Target, 6,7-dimethyl-8-ribityllumazine synthase: MAKSIAIVAGSFHKDLVDKMVDEARKAASENNLIVEEVSWVPGSMEVPLQLKRLLIRESIEGAVVLGIIEKGDTDHGLVMGQAVTKGIIDLQLTSMKPIGYGIIGPGATDNQIESRLLPYARKAVLAVSEMLSN

Starting design, a 73-residue minibinder: SVEKPTKAERKMAKAVAGQLADQFAGNDPGMVKVFRQFYQLHRDDPSGRRTLEAVPLFLDPEKAALIRAVIAS

Co-folded model of the target and the binder:
Amino acid sequence: MAKSIAIVAGSFHKDLVDKMVDEARKAASENNLIVEEVSWVPGSMEVPLQLKRLLIRESIEGAVVLGIIEKGDTDHGLVMGQAVTKGIIDLQLTSMKPIGYGIIGPGATDNQIESRLLPYARKAVLAVSEMLSN
Amino acid sequence: SVEKPTKAERKMAKAVAGQLADQFAGNDPGMVKVFRQFYQLHRDDPSGRRTLEAVPLFLDPEKAALIRAVIAS
């Protein structure tokens, strides 16, 4: 039976993150996962709250986070990445539902962002798929 | 005298280990500090505690030793 996941996507560079969402949907379909919802948030600070709102739904068995952290504020971006990761780990431990991490940065160049869009989205979905198998 | 983790807890420990190692690459003190906070927070949560105690199984040996020291303290 196919399991349902949610996607939480940060809106910074939305045109690029849209490409990540499209790739995540393709990877989910290839791995027999249903994308029940794609939820857009203004930025990384809103990710943990939206994940919690989605993961308390019994039907949603995992989630994927997609986004891009701005390069120009390296210290701020590093703190944001660590804070989001800490929030994700807390949510996984309290819900026992896997969350795949597909956020690019901090510190990525424009070329690195472009090359990482699809692989990062796909890897995040594959991590959730592996966690939900067996 | 460690309770054995369930299969789901072991898989979660693997995911958490990877997330910690990736986010705190080159910053073992930061990783240890965050792990200690989670271990304290979940000390009365058997599932969370078993999951966290399994994390060292999925870290490279140097990082595993640091995390085992937190668990033992």

The site centres on a target helix that presents Gln82, Thr85, Lys86, Ile89, Asp90, Gln92 and Leu93. It extends over the following loop (Met96, Lys97 and Pro98) to the strand residues Ile99 and Tyr101, and to Glu130 and Met131 near the C terminus. The binder's first helix spans the site from Met131 to Gln82, while its second and third helices converge on Leu93.

All structures and binding outcomes here are computed, and none comes from measurement. Each round tests one or more mutations on the template, meaning the best design so far, which is initially the starting design.

## Round 1: F38L

F38L, in the binder's second helix, is predicted to weaken binding greatly. Phe38 lies against target Lys86, Ile89, Asp90 and Leu93, covering two turns of the central helix. With leucine, the binder cannot be placed reliably on the target. Leucine is hydrophobic but smaller, so this template may depend on the reach of the aromatic ring.

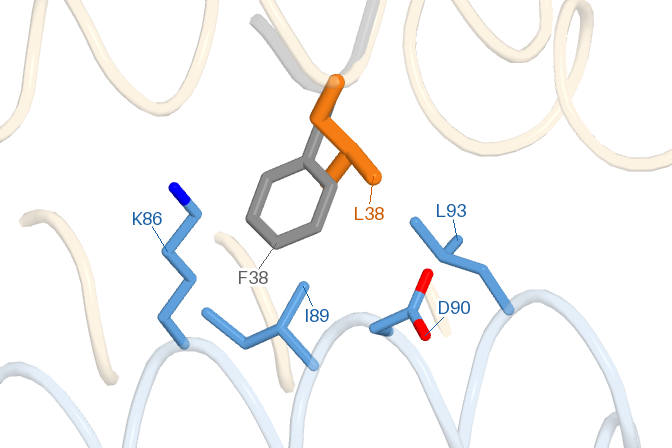
F38L overlaid on the template's pose beside target Lys86, Ile89, Asp90 and Leu93, with the old side chain in gray, the new one in orange and target residues in blue. The close-ups each come from a single predicted structure, whose polar contacts are dashed; the discussion ignores those that don't recur across predictions.

## Round 2: T51A

T51A, in the third helix, gives a large predicted loss. Binder Thr51 rests on target Leu93, whereas alanine only grazes it. Removing the threonine's methyl and hydroxyl groups probably leaves this hydrophobic residue less well covered, and the template keeps Thr51.

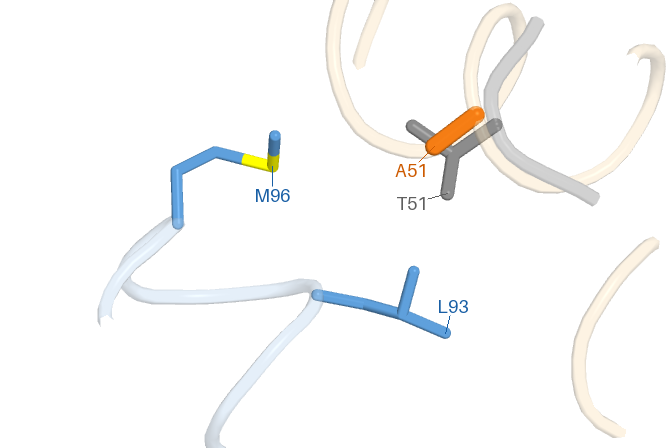
T51A with target Leu93 and Met96.

## Round 3: A8D, F38G and D45E

Together, A8D, F38G and D45E make a much poorer predicted binder. In the template, Ala8 in the first helix and Asp45 in a loop make only marginal contact with target Met96 and Leu93, respectively, while Phe38 is central. The variant has no dependable bound arrangement. Glycine removes the ring and tends to loosen helices, making F38G a plausible cause, although its effect is not isolated.

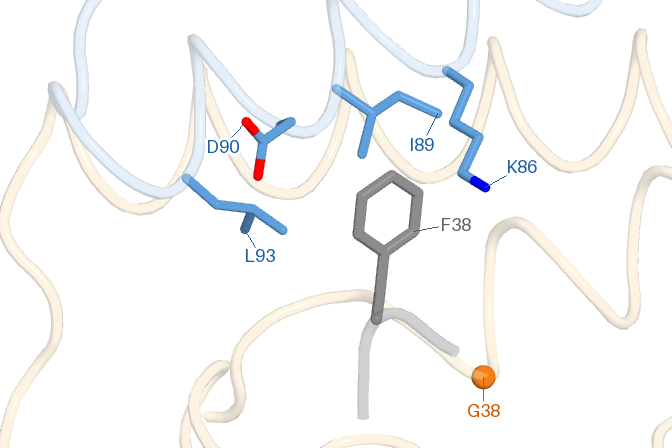
F38G overlaid on the template's pose, with target Lys86, Ile89, Asp90 and Leu93.

## Round 4: V16Q

V16Q is predicted to destabilize the complex severely. Val16, in the binder's first helix, meets target Ile89, as does Leu20 one turn along. The glutamine variant does not dock convincingly, perhaps because its longer, polar side chain is costly to bury against a hydrocarbon surface.

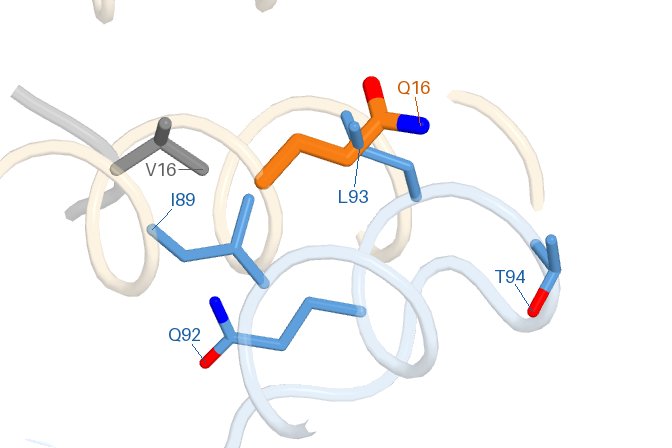
V16Q overlaid on the template's pose, with target Ile89, Gln92, Leu93 and Thr94.

## Round 5: F24Y

With F24Y, the design is predicted to bind far more weakly. Binder Phe24 contacts target Gln82 at one end of the site. Tyrosine adds only a hydroxyl group, yet the binder's placement becomes uncertain. The contacts do not explain so large an effect.

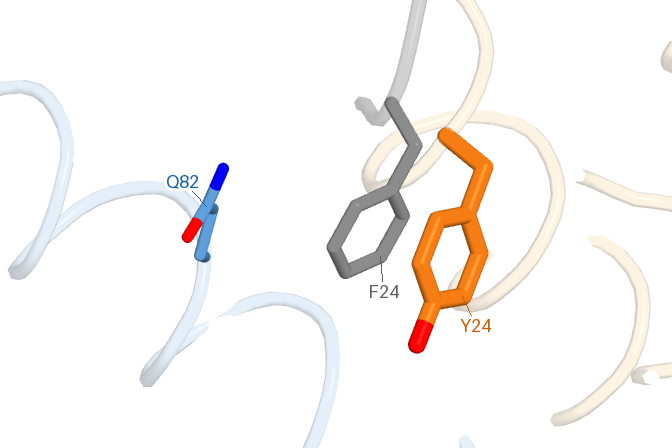
F24Y overlaid on the template's pose, with target Gln82.

## Round 6: E9M

E9M brings a large predicted loss. Glu9, early in the binder's first helix, leans on target Met96. Methionine might seem a natural partner for that residue, but no reliable complex emerges. Glutamate could be helping through its charge or by supporting the start of the helix.

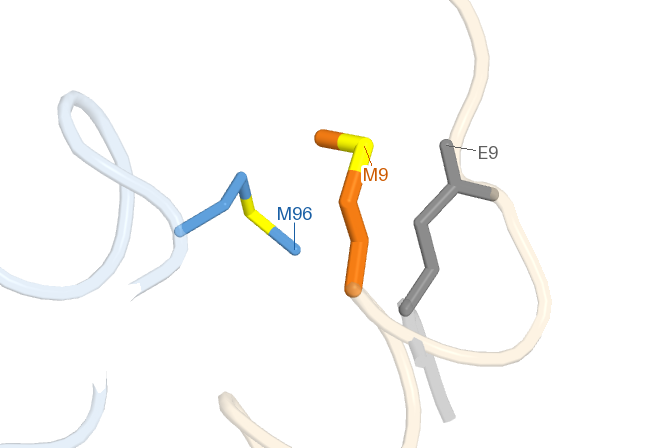
E9M with target Met96.

## Round 7: E9A

E9A is predicted to weaken binding sharply. Alanine shortens the side chain that reaches target Met96, and the bound position is again unresolved. Since both a long and a short nonpolar replacement fare badly, size alone seems unlikely to explain this template's preference for glutamate.

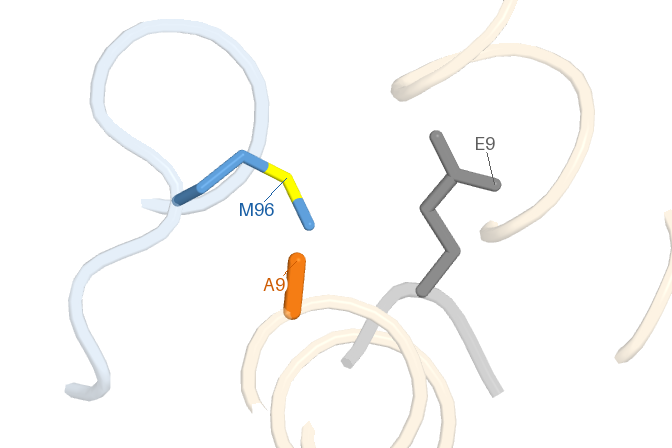
E9A overlaid on the template's pose, with target Met96.

## Round 8: K7Y, M12Q and F24H

The combination of K7Y, M12Q and F24H, all in the first helix, yields a far poorer predicted binder. In the template, Lys7 just brushes target Asn134, Met12 nestles among Gln92, Met96, Lys97 and Met131, and Phe24 meets Gln82. No trustworthy pose is found for the variant. Making the well-enclosed position 12 polar may be costly, but the three effects cannot be separated.

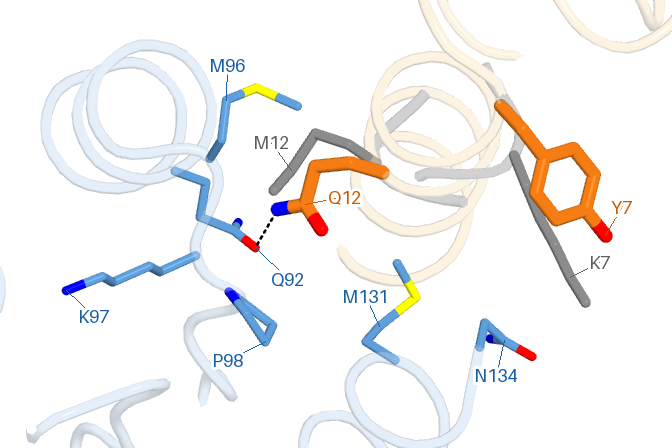
M12Q and K7Y with target Gln92, Met96, Lys97, Pro98, Met131 and Asn134.

## Round 9: A15L

A15L is predicted to strengthen binding greatly. Ala15, in the binder's first helix, reaches only target Met131, whereas leucine also contacts Gln92 and Pro98. The larger hydrophobic side chain appears to fill space that alanine leaves empty. Nearby, binder Lys11 gains a hydrogen bond to the Met131 backbone, and binder Glu9 loses its packing against Met96. This variant becomes the template.

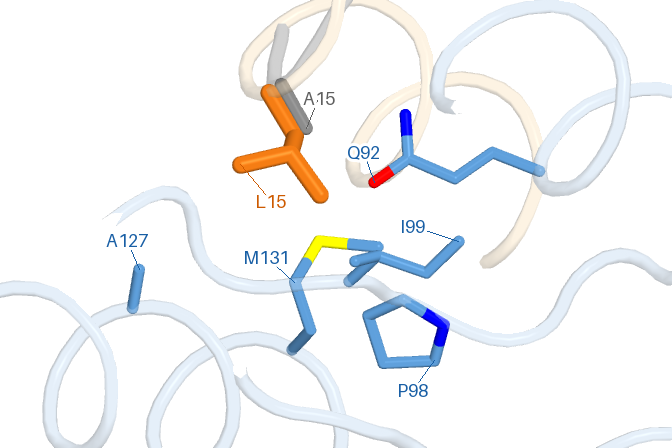
A15L with target Gln92, Pro98, Ile99, Ala127 and Met131.

## Round 10: F24Y, F38L and S47R

F24Y, F38L and S47R together give a predicted gain. Binder Tyr24 keeps the contact with target Gln82, and Leu38 retains Lys86, Ile89 and Asp90 but gives up Leu93. In the third helix, where Ser47 scarcely reaches target Met96, Arg47 lies against it and donates a hydrogen bond to the Thr94 backbone.

Elsewhere, binder Gln23 gains packing and a hydrogen bond with target Tyr101 while leaving Gly81, and binder Gln37 adds packing against Lys86. Binder Leu15 and Gln19 lose their packing against Gln92 and Ile89, respectively.

F24Y and F38L each caused a large predicted loss in the starting design. Leu15 may now anchor the binder well enough to tolerate them, or Arg47 may compensate, but this round does not separate these possibilities. All three mutations enter the template.

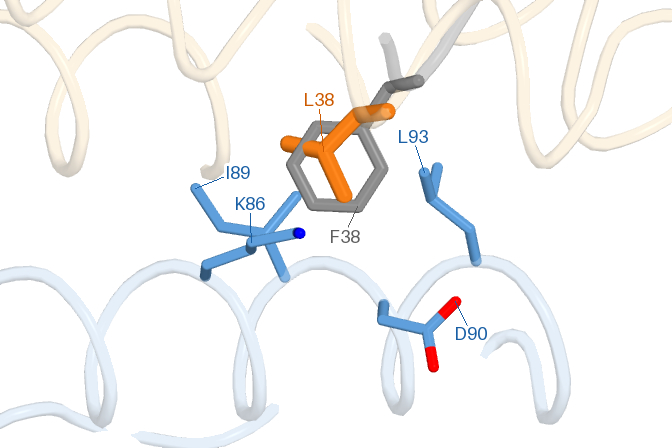
F38L with target Lys86, Ile89, Asp90 and Leu93.

## Round 11: Y24F

The reversion Y24F leaves predicted binding essentially unchanged. Either ring sits against target Gln82, so the hydroxyl seems dispensable here and is unlikely to account for the previous gain. The contrast with round 5 suggests that its effect depends on the rest of the binder. The template retains Tyr24.

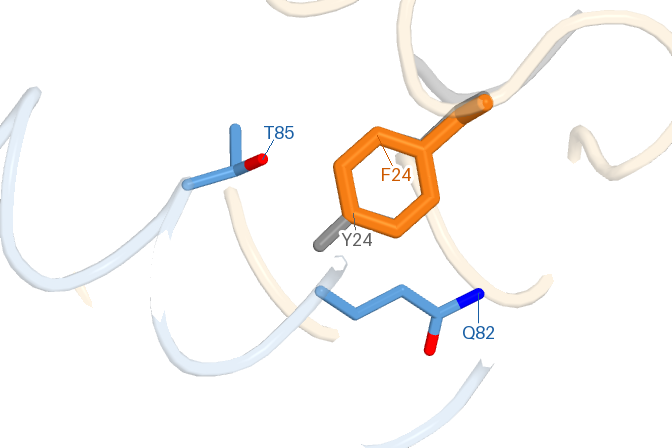
Y24F with target Gln82 and Thr85.

## Round 12: V16M, Q23L and V34I

A variant carrying V16M, Q23L and V34I is predicted to bind more weakly. Binder Met16 keeps target Ile89 and adds Leu93, while Ile34, in the second helix, contacts Lys86 as valine does. Leu23 stays against target Thr85 but loses both the packing and the hydrogen bond with Tyr101. The missing polar interaction or crowding at position 16 could be responsible, and none of the mutations is kept.

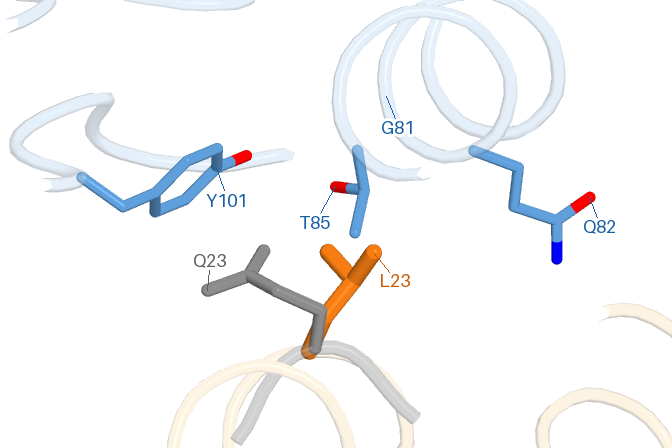
Q23L with target Gly81, Gln82, Thr85 and Tyr101.

## Round 13: Q23T

Q23T is about neutral for predicted binding. Threonine no longer reaches target Tyr101, but it contacts Gln82 and Thr85 and forms a hydrogen bond with the latter. One hydrogen bond may substitute for the other, an option that a leucine side chain lacks. Gln23 remains in the template.

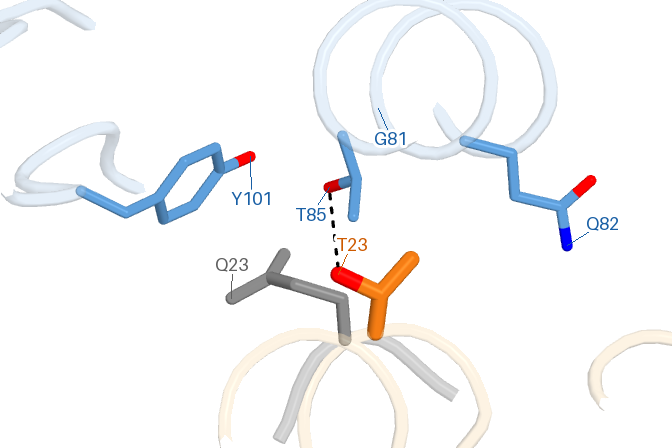
Q23T with target Gly81, Gln82, Thr85 and Tyr101.

## Round 14: V16L, Q37E and T51F

V16L, Q37E and T51F are jointly predicted to destabilize the complex substantially. Binder Leu16 touches target Leu93 as well as Ile89, Glu37 replaces a hydrogen bond to Lys86 with a salt bridge, and Phe51 reaches Met96 as well as Leu93. However, binder Arg47 loses its hydrogen bond to the Thr94 backbone.

Added contacts thus accompany a large predicted loss. Two bulkier side chains around Leu93 may crowd the interface and displace Arg47, although no single mutation can be blamed.

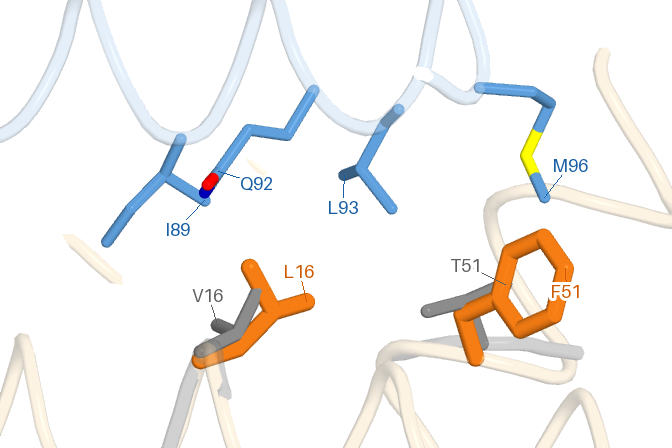
V16L and T51F with target Ile89, Gln92, Leu93 and Met96.

## Round 15: L38Y

L38Y makes a poorer predicted binder. Tyrosine preserves the contacts with target Lys86, Ile89 and Asp90 and adds a hydrogen bond to the Lys86 backbone. At the same time, binder Gln37 loses its packing against Lys86, and binder Gln23 trades Tyr101 for contact with Gln82 and a hydrogen bond to Thr85. Accommodating the larger, more polar side chain may cost more than its hydrogen bond returns. Leu38 is retained.

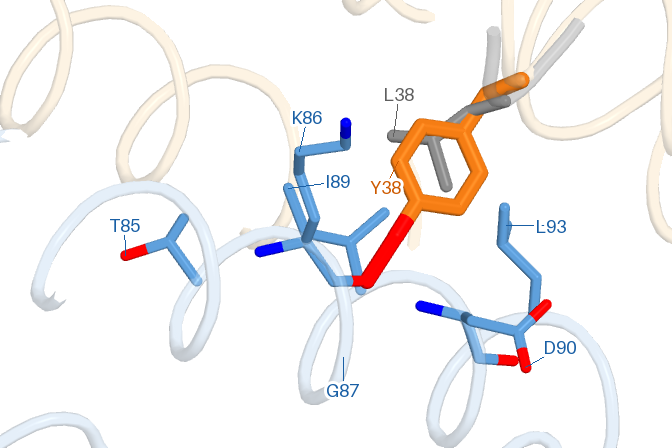
L38Y with target Thr85, Lys86, Gly87, Ile89, Asp90 and Leu93.

## Round 16: L15S, N27S and H42L

L15S, N27S and H42L combine to give a large predicted loss. In the template, Leu15 sits against target Pro98 and Met131, the loop residue Asn27 lightly touches Gln82, and His42 in the second helix contacts Leu93 and hydrogen bonds to Asp90. The variant cannot be positioned with confidence. A penalty for small, polar Ser15 would agree with round 9, but losing the histidine's hydrogen bond may also contribute.

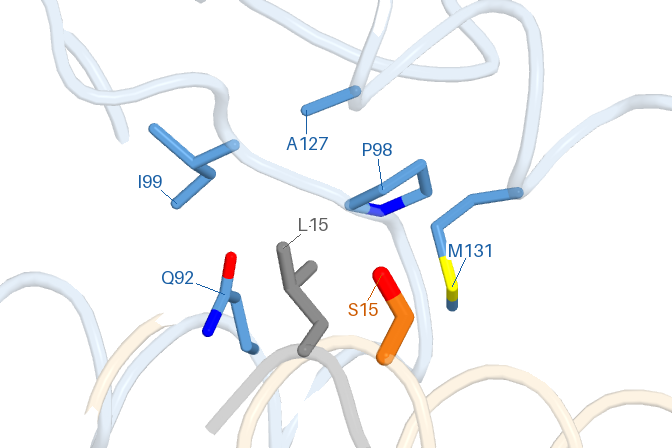
L15S overlaid on the template's pose, with target Gln92, Pro98, Ile99, Ala127 and Met131.

## Final design and site preferences

The best design is the round 10 variant, which carries A15L, F24Y, F38L and S47R and is predicted to bind far more tightly than the starting design, with a confidently modelled interface.

Final sequence: SVEKPTKAERKMAKLVAGQLADQYAGNDPGMVKVFRQLYQLHRDDPRGRRTLEAVPLFLDPEKAALIRAVIAS

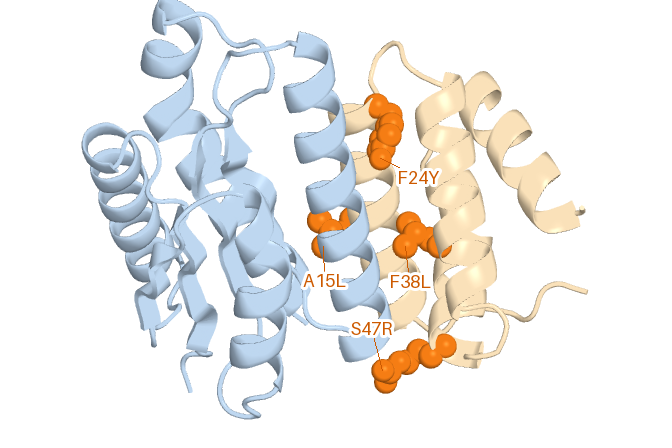
The final complex, with the target in pale blue, the binder in pale orange and side chains that differ from the start as orange spheres.

The predictions favor a closely fitted hydrophobic core on the binder's first helix. The clearest preference is for leucine over alanine at position 15, against target Pro98 and Met131. Binder Met12 fits beside it between target Met96 and Met131, while Val16 and Leu20 cover Ile89. From the other helices, a hydrophobic residue at position 38 meets target Lys86, Ile89 and Asp90, and binder His42, Thr51 and Leu52 surround Leu93.

Around this core, the favored design places hydrogen-bonding side chains. Binder Lys11 engages the target backbone at Glu130, Met131 and Ser133, Gln19 engages Gln92 and the Ile99 backbone, and Arg47 reaches the Thr94 backbone. Binder Gln37 and His42 pair with target Lys86 and Asp90, respectively, though none of these polar contacts is tested alone. In the final design, position 23 accepts glutamine or threonine, and position 24 accepts tyrosine or phenylalanine.

The predictions disfavor glutamine at binder position 16, alanine at 51 and nonpolar replacements of Glu9 in the starting design, and tyrosine at 38 in the final one. Combined mutations suggest, less firmly, avoiding polar residues at 12 and 15, glycine at 38 and extra bulk at 16 and 51. These preferences depend on context, since Leu38 gives a large predicted loss on its own yet belongs to the best predicted binder.